Designing a minibinder against a Uma2 family endonuclease

The target is a Uma2 family endonuclease from Acidobacteriota.

Target sequence: MDLAVKWQELMINPFFQDIPYKVELNKFGLILMSPASNRYGILQFKVGREIERKKKGGIIITECSILTNEGVRIAHVAWASDEFITEFGEITPYPKSPEICVEIKSTANSKAEMEEKTRLYLEKGALEVWIVDEYGKVNFFSHTGKIKKSKIVENFKL

Starting binder sequence: GELTLNEAALIFALLSNGWVLIGEEPDDETDYTFFTFRSPEGLKAQVKASPPSYDRAKRKWEASQ

A model of the two together, with the target as the first chain:
């Protein structure tokens, strides 16, 4: 199954147009739906703003769609370098992860689900994956595992 | 926020657009359940929600018939 094509077909499907719900795909083409919330909107903005304050260059992308090894996933926030944007532009979904992918955890999400997304983004080229937990604490991960702080965005603080 | 209201609204939207429940599977790590729906056109979608949120949406949809 060509999941990038399936994704593009979903984006023009009338049922999914203009809905206030997040849509993702697994590798079998199962549509994964979750509700939107103002908590996500607030945190997405705060994370993006702090990255821009601390990191010169690149761009913040909210609701960034990425073609992973297990389907299309949407990172709540991504930071993409100028080099990434030069190569991939506005392709939807991206065939690789931007250098930083951020997931905001809800009470509905299991630890295993967050670990899977972390692995998927790293496999597709992310240098760091950040998980914002239910309490607003930011946990940083790289290919070496959990790290104490971002090596890309120095002194990141919500 | 109260995620159960947002979950119920999503499930209500699916039911109101002709999607039918075709499966459910409890999540091992949370009190949530994976609910699988099929659209009239044969698309399959999954929503992770609490059972009370599903019940709330189902009751609301039934009352609207």
């Amino acid at each position: 199954m060509d999941l990038a094509v399936k994704w593009q077909e979903l984006m023009i499907n009338p049922f999914f147009q203009d809905i206030p719900y997040k849509v993702e795909l697994n590798k079998f083409g199962l549509i994964l739906m979750s509700p939107a919330s103002n908590r996500y909107g607030i945190l997405q903005f705060k994370v993006g703003r702090e990255i821009e304050r601390k990191k010169k260059g690149g761009i913040i992308i909210t609701e960034c769609s990425i073609l992973t090894n297990e389907g299309v996933r949407i990172a709540h926030v991504a930071w993409a370098s100028d080099e990434f944007i030069t190569e991939f532009g506005e392709i939807t979904p991206y065939p690789k992860s931007p250098e930083i992918c951020v997931e905001i955890k809800s009470t509905a999400n299991s630890k295993a689900e967050m670990e899977e997304k972390t692995r998927l983004y790293l496999e597709k080229g992310a240098l760091e994956v950040w998980i914002v937990d239910e309490y607003g604490k930011v946990n940083f991960f790289s290919h070496t595992g959990k790290i104490k702080k971002s090596k890309i965005v120095e002194n990141f603080k919500l | 926020g109260e995620l159960t209201l947002n979950e119920a609204a999503l499930i209500f939207a699916l039911l109101s657009n002709g999607w039918v429940l075709i499966g459910e599977e409890p999540d091992d790590e949370t009190d949530y359940t994976f609910f699988t729906f099929r659209s009239p056109e044969g698309l399959k979608a999954q929503v992770k929600a609490s059972p009370p949120s599903y019940d709330r949406a189902k009751r609301k949809w039934e009352a609207s018939q």

All structures and changes in binding described here are predictions from a computational model, not experimental observations.

What does N6L do in the binder's first helix? The predicted effect is neutral, so the starting design remains the running best. Asn6 lies against the target's Pro35 and hydrogen-bonds to the backbone of Ala36. Leucine cannot make that bond, but it keeps Pro35 and reaches Ser37, which may compensate.

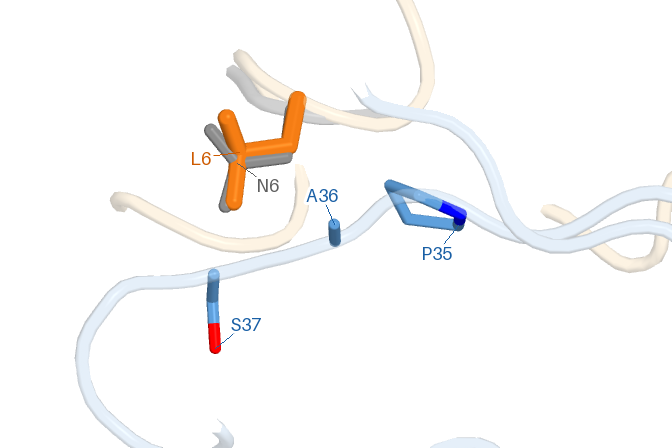
N6L beside the target's Pro35, Ala36 and Ser37, with the old side chain gray, the new one orange and target residues blue. Dashes in these pictures mark polar contacts in a single prediction; the text counts only contacts that most of the models share.

How does D27N, in a binder loop, fare? Its predicted effect is negative. Asp27 only grazes the target's Ser110, and asparagine grazes Ser110 and Glu113. Elsewhere, the binder's Leu10 loses contact with Ser34, Tyr32 loses its hydrogen bond to Thr107, and Lys48 stops packing against Glu113. These scattered losses suggest that the aspartate helps position the loop.

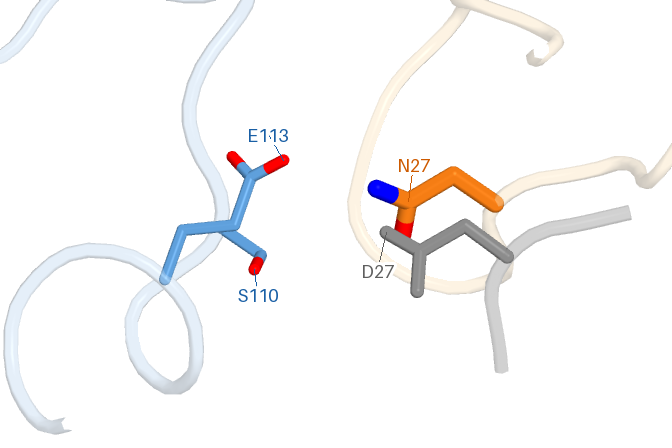
D27N with the target's Ser110 and Glu113.

What happens when Y32F removes a hydroxyl from the same loop? Predicted binding is essentially unchanged. Tyr32 hydrogen-bonds to the target's Thr107 and rests against Thr107 and Ala108. Phenylalanine retains only Ala108, while the binder's Leu10 gains a backbone hydrogen bond to the target's Tyr21. The bond to Thr107 appears dispensable, at least alongside that gain.

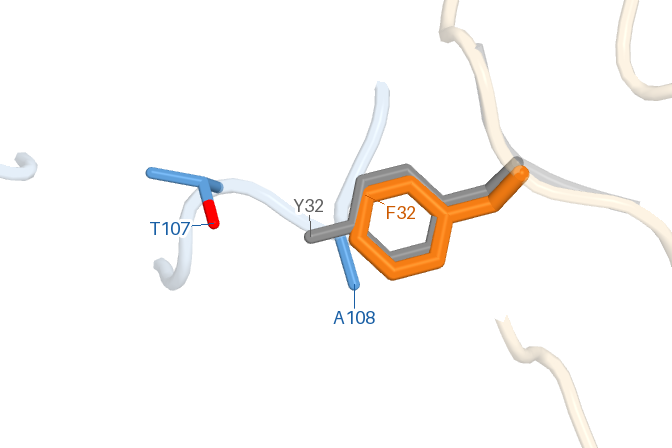
Y32F with the target's Thr107 and Ala108.

What follows from A13F in the first helix? The predicted effect is positive, and this variant becomes the running best. Ala13 scarcely reaches the target's Phe15 and Tyr21, whereas phenylalanine packs against both and against Ile19. The ring probably fills space on this hydrophobic patch that a methyl group leaves open.

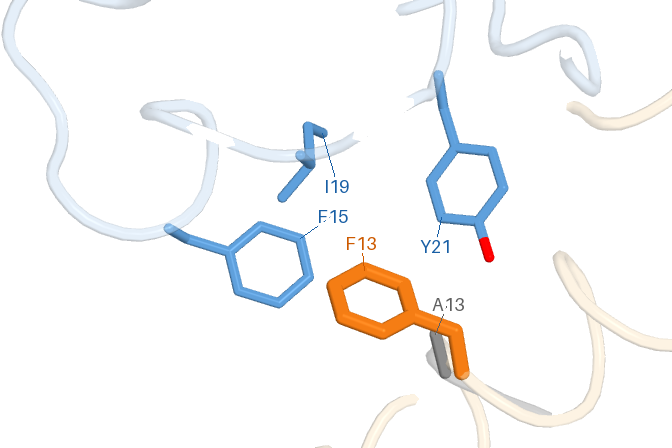
A13F with the target's Phe15, Ile19 and Tyr21.

With Phe13 in place, what does N6K do? The model predicts no real change. Like leucine, lysine gives up the hydrogen bond to the target's Ala36 and lies against Pro35 and Ser37. The binder's Leu10 also loses its contact with Pro35. Position 6 seems to tolerate quite different chemistries.

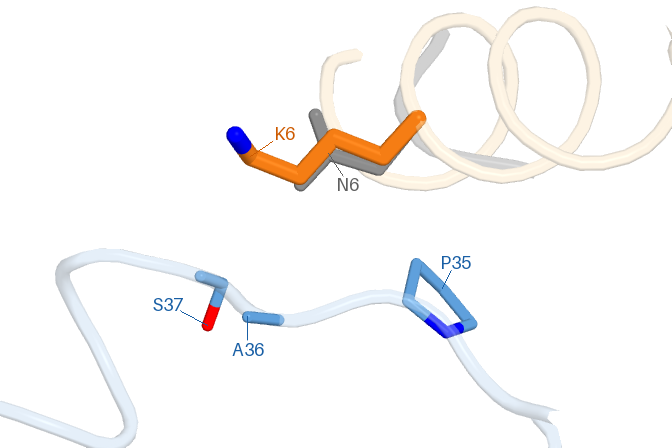
N6K with the target's Pro35, Ala36 and Ser37.

How does F13K compare with the running best? Here the predicted effect is negative. Lysine reaches the same target residues, Phe15, Ile19 and Tyr21, but a flexible, charged chain is probably a poor substitute for a ring on a nonpolar surface. The binder's Leu43 also loses the target's Phe16, and the easing of a like-charge approach between the binder's Asp27 and the target's Glu113 is not enough to compensate.

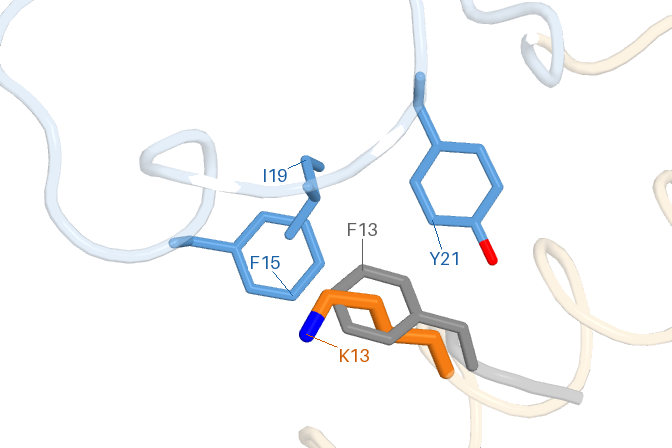
F13K with the target's Phe15, Ile19 and Tyr21.

What does A45Y do in the binder's third strand? The predicted effect is strongly negative. Ala45 fits against the target's Ile31 and Met33, between two binder residues that pair with the target's strand through backbone hydrogen bonds. With tyrosine, the model cannot place the binder with confidence, so there are no new contacts to interpret. A likely reason is that the ring is too large to let the strands meet.

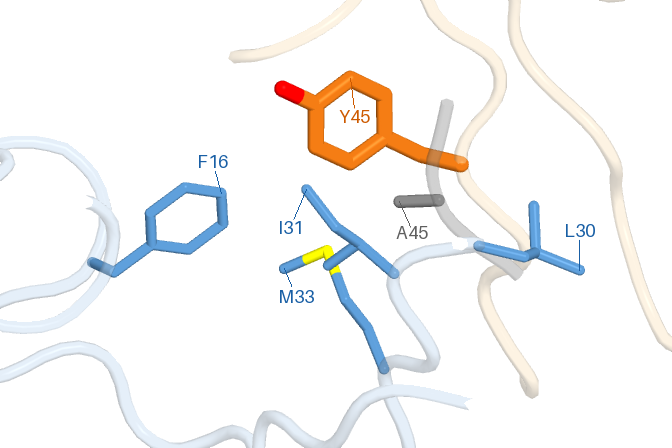
A45Y with the target's Phe16, Leu30, Ile31 and Met33.

What comes of T4D, in the loop before the first helix? Its predicted effect is positive, making this the running best, with Phe13 retained. Neither threonine nor aspartate holds a steady contact with the target, although the binder's Asn6 shifts its packing from Pro35 to Ala36. The contacts do not explain the gain. A negative charge can stabilize the start of a helix, which is one possibility.

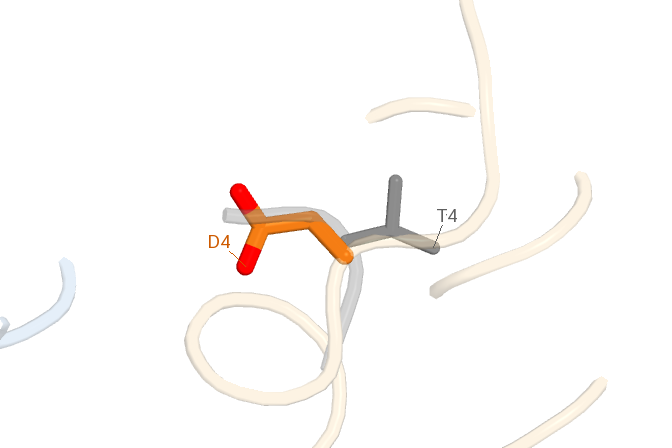
T4D, with no target residue close enough to be drawn.

How does the design respond to K48D in the third strand? The effect on predicted binding is negative. Lys48 forms a salt bridge with the target's Glu113, hydrogen-bonds to the backbone of Ala108 and packs against both. Aspartate loses all of this and sets a negative charge near Glu113, while the binder's Tyr32 stops packing against Thr107. Turning attraction into repulsion plausibly accounts for much of the loss.

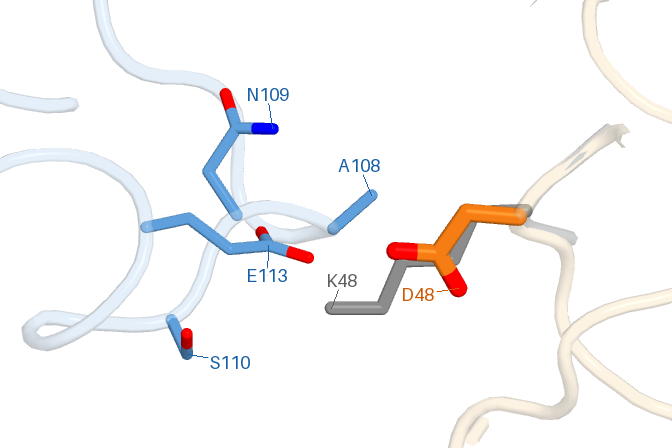
K48D with the target's Ala108, Asn109, Ser110 and Glu113.

What about T30D, in the binder loop facing the target's Ser110? The predicted effect is neutral. Thr30 rests against Ser110, while aspartate only brushes it and Ala108. The neighbouring binder residue, Glu29, loses Ser110 too, which suggests that these contacts contribute little.

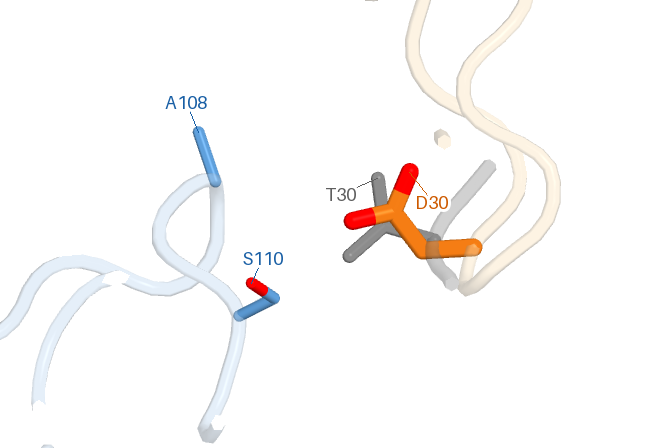
T30D with the target's Ala108 and Ser110.

What does reversing a charge in that loop with E29R do? Predicted binding stays about level. Glu29 touches the target's Ser110, and arginine adds Ala112. It forms no salt bridge with Glu113, which may be why the positive charge brings no benefit.

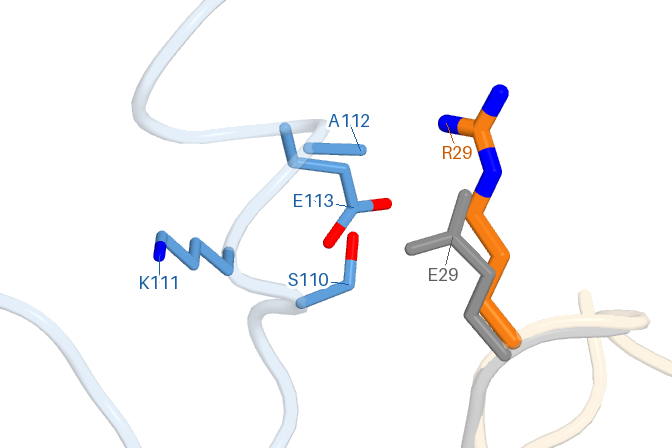
E29R with the target's Ser110, Lys111, Ala112 and Glu113.

And if E29W puts a large ring there instead? The predicted effect is again neutral. Tryptophan also keeps the target's Ser110 and adds Ala112. Since acidic, basic and aromatic side chains fare alike, position 29 probably lies at a permissive edge of the interface.

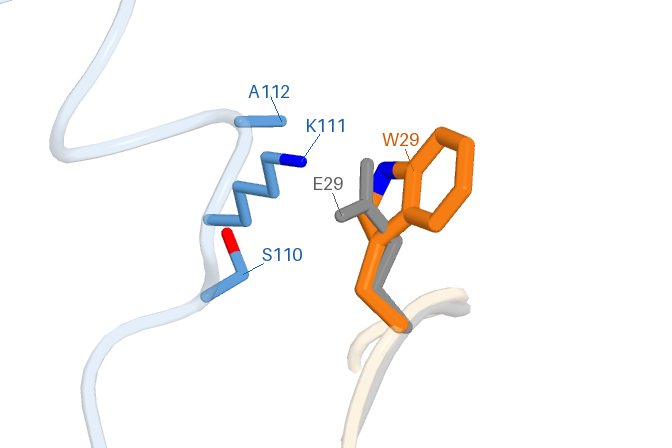
E29W with the target's Ser110, Lys111 and Ala112.

What does L14M do in the first helix? It makes no appreciable predicted difference. Leu14 packs against the target's Phe15 and Met33, and methionine, similarly sized and nonpolar, keeps both. The binder's Leu43 loses Phe16 and its Ala45 loses Met33, apparently at little cost.

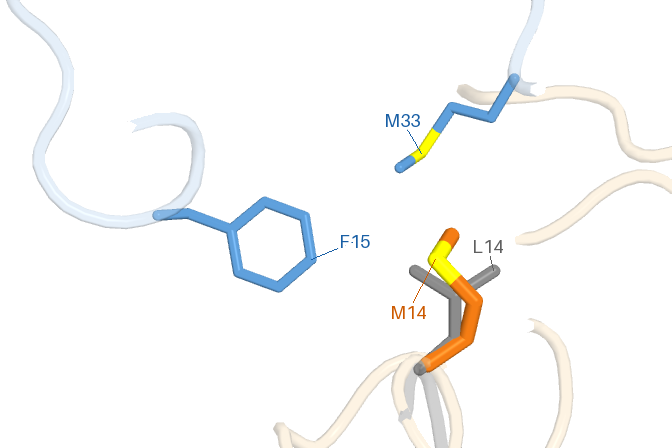
L14M with the target's Phe15 and Met33.

How does Q46E fare in the third strand? Its predicted effect is neutral. Gln46 lies against the target's Leu30 and makes backbone hydrogen bonds with Ile31 and Met33. Glutamate preserves all of these and adds contact with Leu32. The main chain seems to do the important work, and it is the same in both residues.

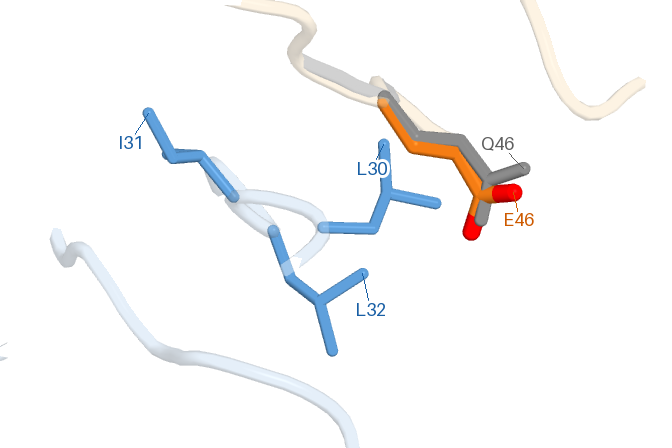
Q46E with the target's Leu30, Ile31 and Leu32.

What happens with L14Y in the first helix? The predicted effect is negative. Tyrosine keeps leucine's contact with the target's Met33 but loses Phe15. The binder's Trp19 also loses Phe16, and Ala45 loses Met33. That last loss is tolerated with Met14, so the likelier cause is a rigid, bulky ring disturbing the packing around the target's two phenylalanines.

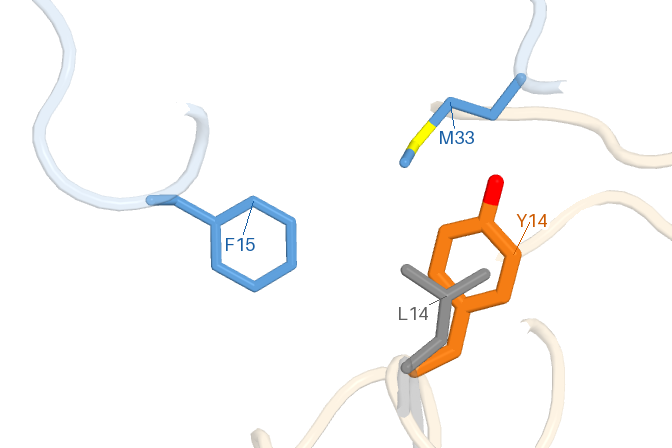
L14Y with the target's Phe15 and Met33.

What does K44R do in the third strand? Predicted binding is much the same. Lys44 makes a backbone hydrogen bond with the target's Ile31, and arginine keeps it while adding contact with Leu30. As at position 46, strand pairing appears to matter more than an extra side-chain contact.

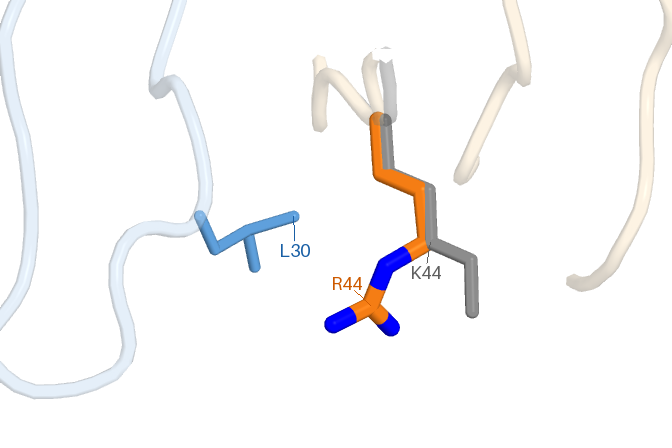
K44R with the target's Leu30.

The best design overall is T4D+A13F. Its predicted effect relative to the start is strongly positive, and its interface is modelled with confidence.

Final binder sequence: GELDLNEAALIFFLLSNGWVLIGEEPDDETDYTFFTFRSPEGLKAQVKASPPSYDRAKRKWEASQ

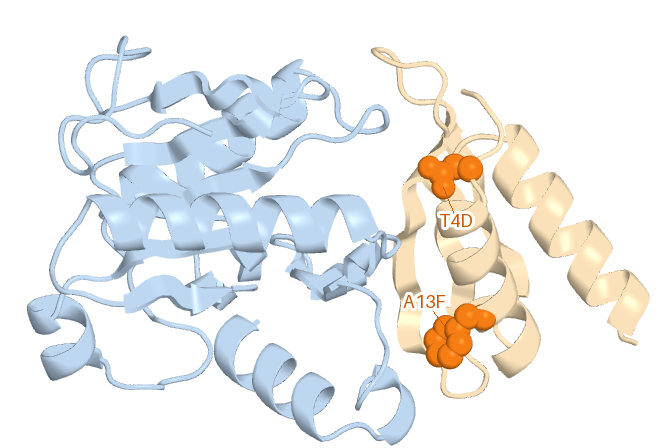
The final complex, with the target pale blue, the binder pale orange and the side chains that differ from the start as orange spheres.

The predictions favor a binder that covers the target's hydrophobic surface and pairs with its strand. In the binder's first helix, position 13 does best with an aromatic ring against Phe15, Ile19 and Tyr21, rather than alanine or lysine. Position 14 suits leucine or methionine against Phe15 and Met33, but not tyrosine. The binder's Leu10, Asn17, Trp19 and Leu43 complete this packing, though no edit tests them. In the third strand, positions 44 and 46 supply backbone hydrogen bonds and accept similar side chains, while position 45 favors a small residue, with tyrosine the edit most clearly to avoid.

The predictions also favor lysine at binder position 48, opposite the target's Glu113, and disfavor an acid there. Aspartate is preferred to threonine at position 4 and to asparagine at 27, probably for indirect reasons. Binder positions 6, 29, 30 and 32 tolerate the edits tried, and extra contacts at the edge of the interface bring no predicted gain.